Designing a nanobody against a Spirochaetia anti-sigma factor antagonist

Target, the anti-sigma factor antagonist from Spirochaetia: MQIEVRNLERASILNLKGRLDLEHVARLSESVMEALNRSQKYIVLNMIDVTDISSTGIGRILQLSRECESRGAALALSDPSAVVEYVLDLARLKDIFQIYASDQEALEKLQR

Starting nanobody, numbered sequentially along the chain: EVQLVESGGGLVQAGGSLRLSCVASGITIDDAVTAWYRQPPGNERDWVATILLDRAAYADSVKGRFTVSRDNAKNTLYLQMNSLEPEDTATYYCWDNDERIWGQGTLVTVSS

Backbone model:
């Protein structure tokens, strides 16, 4: 899994590419914590290029969302790939995450 | 071989209780996203409950009556069903996200 980071004034957009599974969750955690250490208030995980997502990947996102909240920040998902959308729909987990169609929509909603 | 095997179904009177089990083999489910679905006779498969880490979600029709839980030592997912109604009659399936597999199902019949 590759992560490209775009740092804005109060937000970081993390473009995830590849598989989000047990072998790659540490990379995601490191990237989110780096954004929090930069005092970012909004963290957006762009998932357009996510090719698969495991239970460990989903659980890590939930844990990171809770960590963001504990630090006064917010985490959202954007642009979910077909596989991410399928898994979240089937598991009925869409309501526990803030999910938006694009990075811009996510930033607009989170900044409110 | 990776398998999910449901058991514990049977005939029960309305108002009664039943506990279903789903034993996993070939995979470990302790941090897995796992779910229960049911298929009433002649109908589509409907979502019942999902468990992720320490969090569970339920369909509105079963909230307060059904409880999903997990025993990691036995690699087993449970569905405790209380206050059963004839409308709960269905084949109950468990599902695992990581392998994208279903069990074979266990039939629950609730008589009035």
């Amino acid at each position: 899994m590759q992560i490209e980071v775009r740092n804005l004034e109060r937000a970081s957009i993390l473009n995830l590419k590849g598989r989000l599974d047990l072998e790659h969750v540490a990379r995601l955690s490191e990237s989110v914590m780096e954004a929090l250490n930069r005092s970012q208030k909004y963290i957006v995980l762009n998932m357009i290029d996510v090719t698969d997502i495991s239970s460990t990947g989903i659980g890590r996102i939930l844990q990171l969302s809770r960590e963001c909240e504990s630090r006064g920040a917010a985490l959202a998902l954007s642009d979910p790939s077909a596989v991410v959308e399928y898994v979240l729909d089937l598991a009925r987990l869409k309501d526990i995450f803030q999910i938006y169609a694009s990075d811009q929509e996510a930033l607009e909603k989170l900044q409110r | 071989e990776v398998q999910l095997v449901e058991s514990g179904g049977g005939l029960v009177q309305a108002g009664g209780s039943l506990r279903l089990s789903c034993v996993a083999s070939g995979i470990t489910i302790d941090d897995a996203v796992t779910a229960w679905y049911r298929q009433p006779p002649g109908n589509e498969r409907d979502w019942v409950a999902t468990i992720l880490l320490d969090r569970a979600a339920y369909a509105d029709s079963v909230k307060g009556r059904f409880t999903v839980s997990r025993d990691n030592a036995k690699n087993t997912l449970y569905l405790q069903m209380n206050s059963l109604e004839p409308e709960d009659t269905a084949t109950y399936y468990c599902w695992d996200n990581d392998e994208r597999i279903w069990g074979q199902g266990t039939l629950v019949t609730v008589s009035s």

All structures and outcomes here are computed, not measured, so real binding may differ.

1. Q: The starting nanobody is the parent. Its CDR3 residue D98 hydrogen-bonds to target S55, while R100 forms a salt bridge with target D52 and a hydrogen bond to the I53 backbone. What follows from D to Q at position 98 and R to I at position 100? A: The candidate comes out behind in the prediction and has no reliable pose. Losing these polar links may be responsible, but the two mutations cannot be separated.

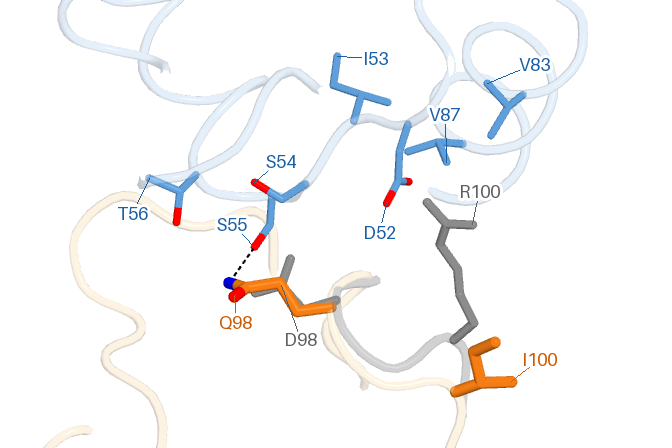
D to Q at position 98 and R to I at position 100 near target D52, I53 and S55, with old side chains gray, new ones orange and target residues blue. Here and below, any dashes link polar atoms that lie close in one sampled model; only those that persist from model to model count as bonds in the text.

2. Q: In CDR2, A56 and A57 make no lasting target contact. What does A to K at both positions do? A: It is predicted to boost binding greatly, and this becomes the parent. K57 forms a salt bridge with target D95, hydrogen-bonds to the R92 backbone and rests against I96. K56 still makes no lasting contact, so K57 is the likelier contributor, though neither is tried alone.

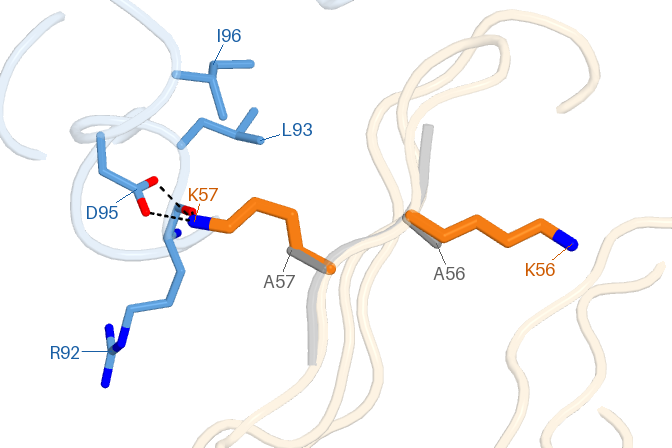
A to K at positions 56 and 57, with target R92, D95 and I96.

3. Q: D31 in CDR1 grazes target S55, and R100 contacts target D52, I53 and V87. How do D to V at position 31 and R to N at position 100 fare? A: They are computed to be strongly unfavorable. No dependable pose emerges, leaving the cause uncertain, although asparagine cannot replace arginine's salt bridge.

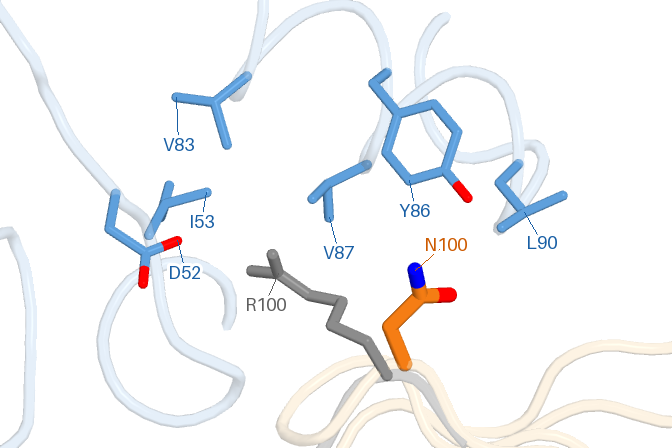
R to N at position 100, laid onto the parent's pose, with target D52, I53 and V87.

4. Q: N97 in CDR3 lies against target V87. What if N to H at position 97 accompanies R to L at position 100, whose arginine pairs with target D52? A: The candidate comes out far behind in the prediction. Its placement on the target is uncertain, and either mutation could be responsible.

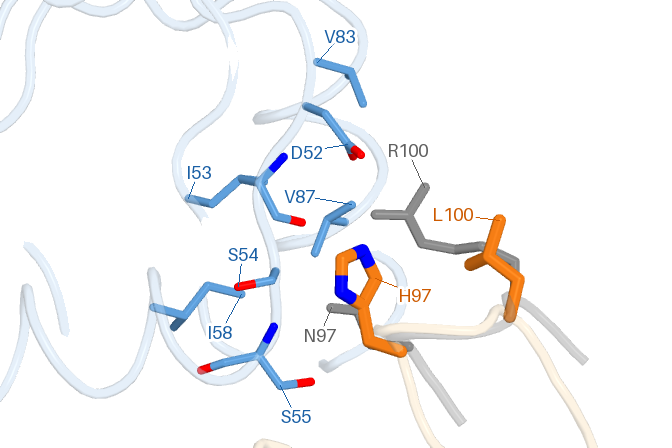
N to H at position 97 and R to L at position 100, with target D52, S55 and V87.

5. Q: A32 in CDR1 brushes target S55, and N97 meets target V87. What comes of A to H at position 32 with N to T at position 97? A: The pair is predicted to diminish binding. Both new residues only skim the target, while binder L52 loses target L93 and binder W95 loses target A91. Looser hydrophobic packing may explain the result.

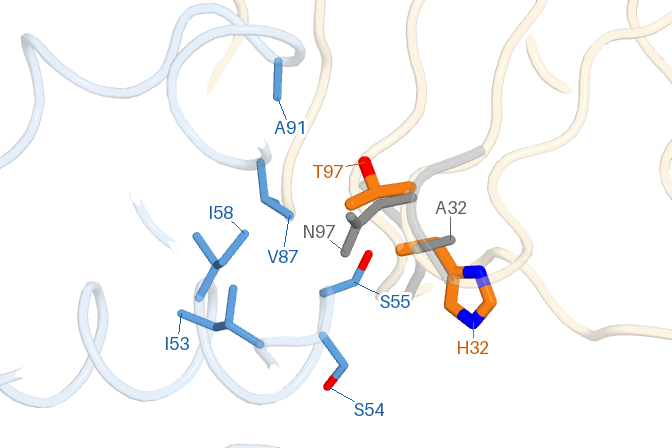
N to T at position 97 and A to H at position 32, with target S55, V87 and A91.

6. Q: R100 reaches target D52, I53 and V87. What does R to F at position 100 do alone? A: It is computed to be very unfavorable. F100 settles against target Y86, but the polar links vanish and CDR2 loses packing against target I58, A91 and I96. The aromatic contact apparently cannot repay those losses.

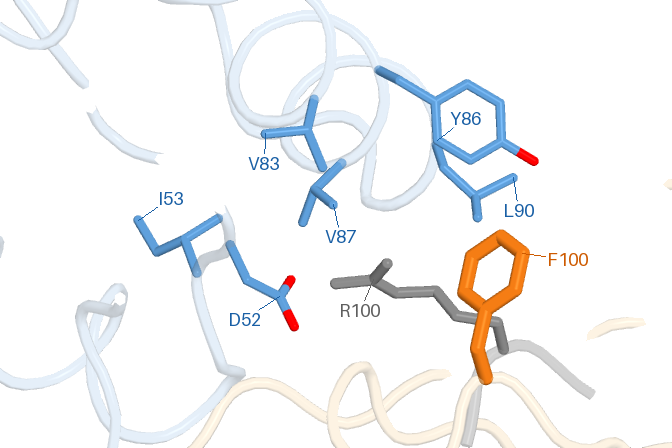
R to F at position 100, with target D52, I53 and Y86.

7. Q: N97 touches target V87, and R100 pairs with target D52. What about N to L at position 97 with R to Q at position 100? A: This candidate comes out ahead in the prediction and becomes the parent. L97 packs against target V87 and L90, while Q100 only brushes Y86 and L90. Framework residue Y37 loses its hold on target L90. Leucine plausibly suits this hydrophobic patch, though its effect is not isolated, and the D52 salt bridge proves dispensable in this combination.

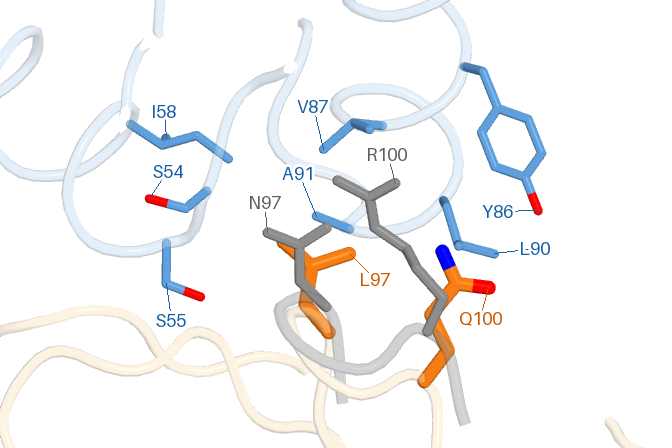
N to L at position 97 and R to Q at position 100, with target Y86, V87 and L90.

8. Q: V33 in CDR1 nestles against target S55, A91 and L93, its backbone hydrogen-bonding to S55. K57 engages target R92 and D95. How do V to F at position 33 and K to Y at position 57 perform? A: They are predicted to diminish binding sharply, with no trustworthy pose. Crowding at 33 and the lost charge at 57 are both possible causes.

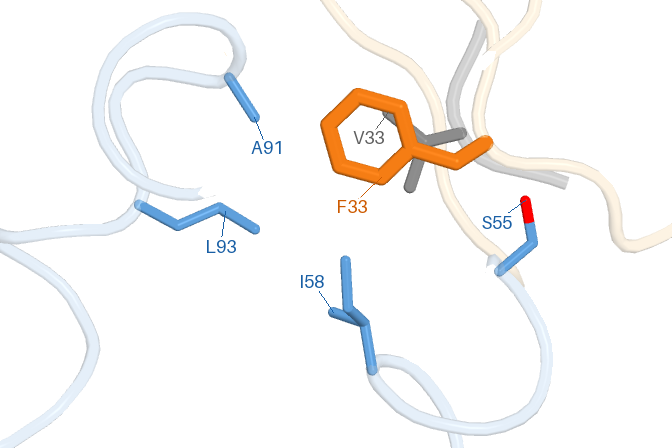
V to F at position 33, with target S55, A91 and L93.

9. Q: R55 in CDR2 leans on target I96 and lies close to target R66. What is the effect of R to V at position 55? A: It is computed to be favorable, giving a new parent. V55 only lightly touches target L62, R66, L93 and I96, and binder K57 loses its hydrogen bond to target R92. The gain therefore probably comes from removing repulsion between two positive charges.

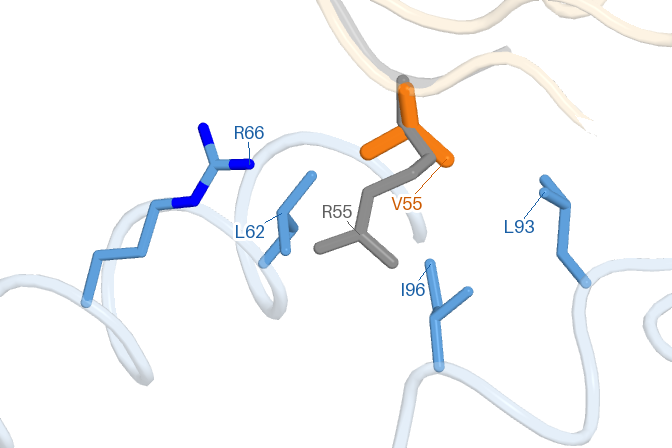
R to V at position 55, with target L62, R66, L93 and I96.

10. Q: V33 contacts target S55, A91 and L93, and L52 in CDR2 covers target I58, G59 and L93. What happens with V to Q at position 33 and L to S at position 52? A: The prediction puts the candidate far behind and yields no convincing pose. Polar side chains probably suit this largely hydrophobic surface poorly, though the share of each is unknown.

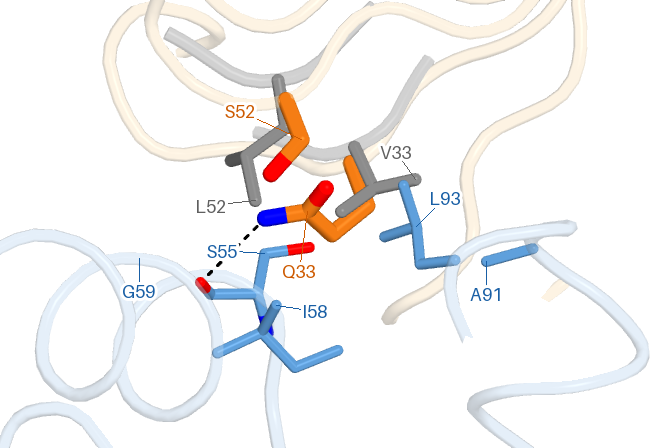
V to Q at position 33 and L to S at position 52, with target S55, I58 and L93.

11. Q: V55 skims target L62, R66, L93 and I96, while W95 in CDR3 rests on target L90. Where do V to Y at position 55 and W to Q at position 95 lead? A: They are computed to be highly unfavorable. Y55 packs against target L93 and I96 and hydrogen-bonds to D95, but Q95 makes no lasting contact. Losing tryptophan's cover over L90 may outweigh those gains, though tyrosine could also be at fault.

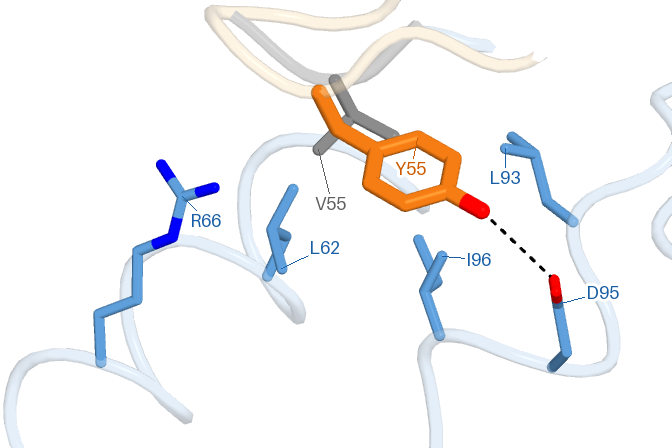
V to Y at position 55, with target L93, D95 and I96.

12. Q: V33 sits against target S55, A91 and L93. What does V to F at position 33 do by itself? A: Binding is predicted to diminish greatly. F33 touches the same residues, but the backbone hydrogen bond to S55 disappears, and binder D31, T50 and L52 lose contacts. The ring seems too bulky for this spot and may push its neighbors away.

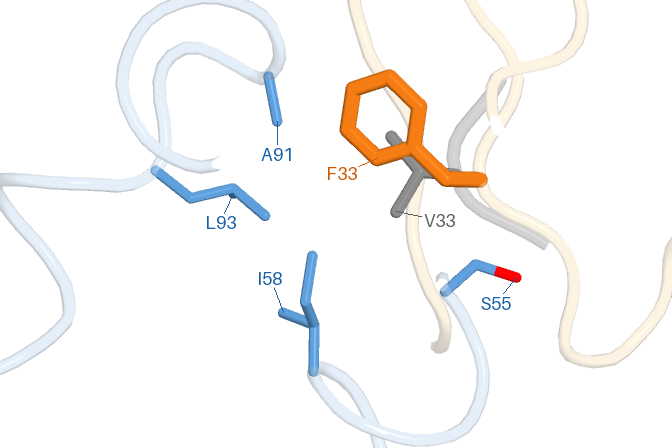
V to F at position 33, with target S55, I58, A91 and L93.

13. Q: In CDR1, T28 has no lasting target contact, and D31 now hydrogen-bonds to target T56. What results from T to I at position 28 and D to G at position 31? A: The prediction is about level, so the parent stays. I28 remains out of contact and G31 merely grazes target S55 and T56, suggesting that the hydrogen bond contributes little.

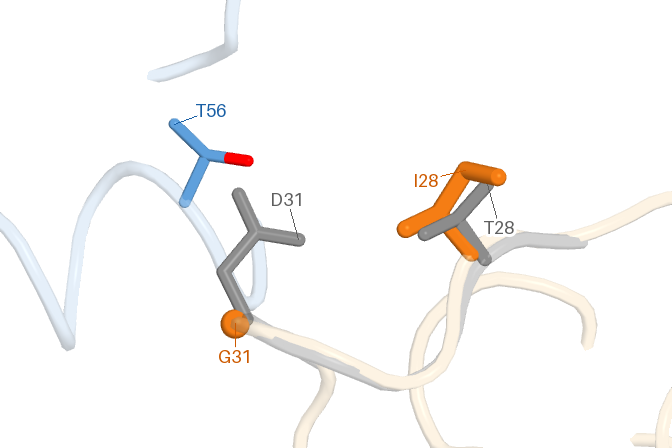
D to G at position 31 and T to I at position 28, with target T56.

14. Q: D31 bonds to target T56, and L97 packs against target V87, L90 and A91. How do D to H at position 31 and L to S at position 97 compare? A: They come out far behind in the prediction. H31 makes only glancing contacts, and S97 just brushes target S55 and V87. Since position 31 tolerated glycine, lost leucine packing is the likelier cause.

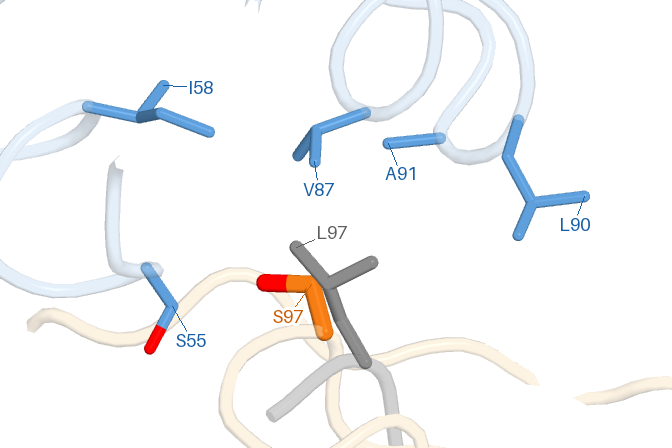
L to S at position 97, with target V87, L90 and A91.

15. Q: L53 in CDR2 lies along target G59 and Q63. Does L to Y at position 53 matter? A: The computed outcome is essentially unchanged, and the parent is kept. Y53 retains G59 but loses Q63, so this position appears to accept a ring without benefiting.

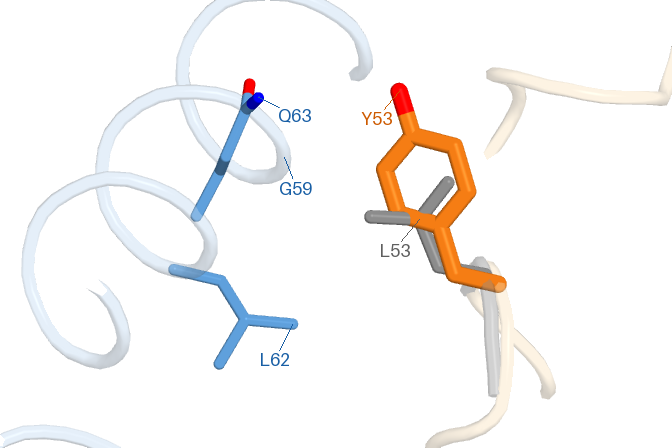
L to Y at position 53, with target G59, L62 and Q63.

16. Q: D31 bonds to target T56, and A32 brushes target S55. What about D to E at position 31 with A to V at position 32? A: The pair is computed to be roughly neutral and is not carried forward. V32 packs against S55, while E31 loses the hydrogen bond and binder L52 leaves target G59. These small changes may cancel.

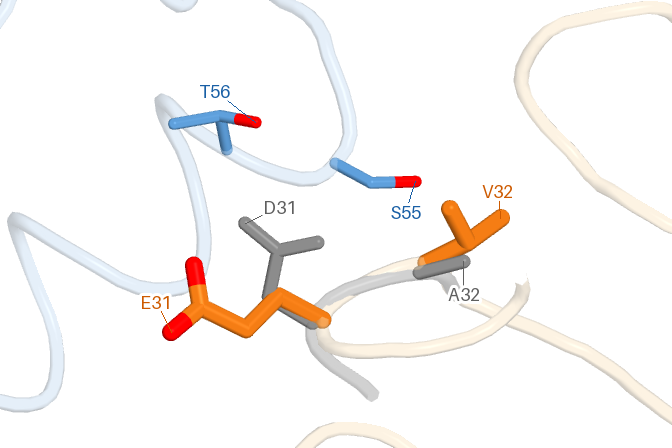
D to E at position 31 and A to V at position 32, with target S55 and T56.

17. Q: L52 covers target I58, G59 and L93, and D98 hydrogen-bonds to both the backbone and side chain of target S55. What follows from L to Y at position 52 and D to E at position 98? A: They are predicted to diminish binding substantially. Y52 hydrogen-bonds to the target backbone at S55 and G59 but gives up I58 and L93, while E98 keeps only the backbone bond. Both longer side chains may disturb a close fit.

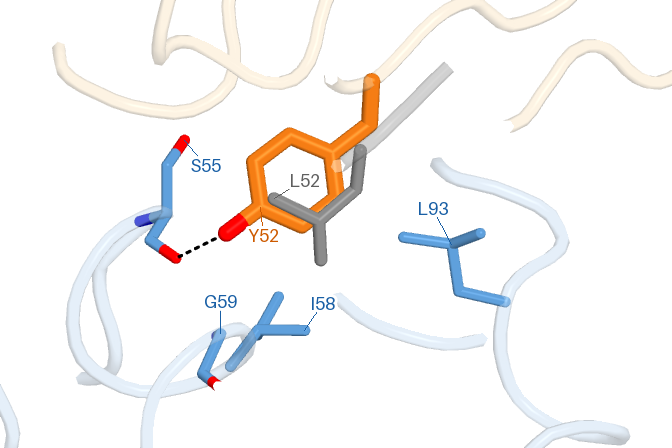
L to Y at position 52, with target S55, I58, G59 and L93.

18. Q: D98 holds target S55 through hydrogen bonds and packing. How does D to Y at position 98 fare alone? A: It comes out far behind in the prediction. Y98 rests against target S54 without those bonds, and binder D31, V33 and L97 lose contacts. Aspartate's short, polar side chain probably anchors this region.

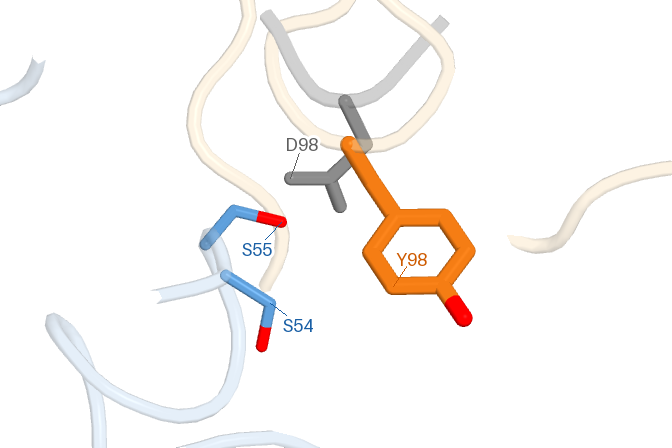
D to Y at position 98, with target S54 and S55.

The best design is candidate 9, which carries V55, K56, K57, L97 and Q100. It has a confidently modelled interface and comes out far ahead of the start in the prediction.

Final nanobody: EVQLVESGGGLVQAGGSLRLSCVASGITIDDAVTAWYRQPPGNERDWVATILLDVKKYADSVKGRFTVSRDNAKNTLYLQMNSLEPEDTATYYCWDLDEQIWGQGTLVTVSS

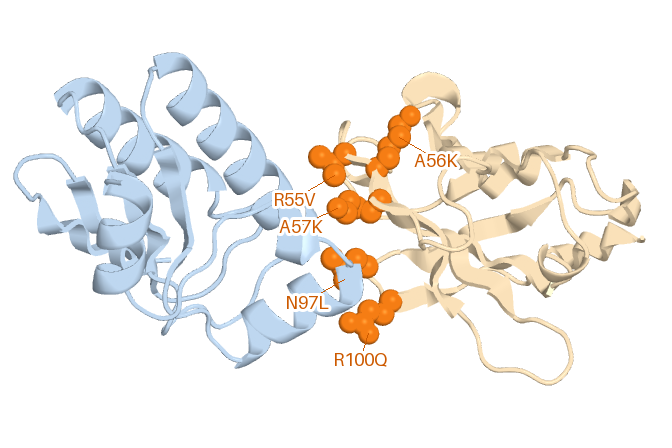
The final complex, with the target pale blue, the binder pale orange and side chains differing from the start as orange spheres.

The predictions favor a close hydrophobic fit over target I58, V87, L90, A91 and L93, supplied by a compact valine at binder position 33, leucines at 52 and 97, and tryptophan at 95. Support for 52, 95 and 97 comes only from paired mutations. Target S55 is best met by aspartate at 98 and the backbone of V33.

Around that core, the predictions favor lysine at binder position 57 opposite target D95, and a small, uncharged residue at 55 near target R66, which pairs with binder D54. Glutamine serves at 100 alongside L97, whereas the other replacements for arginine, all tried with N97 or H97, fare worse. Positions 28, 31, 32 and 53 accept some substitutions with little computed change. Avoid aromatic rings at 33 and 98, positive charge at 55, and polar replacements for the residues covering the hydrophobic patch.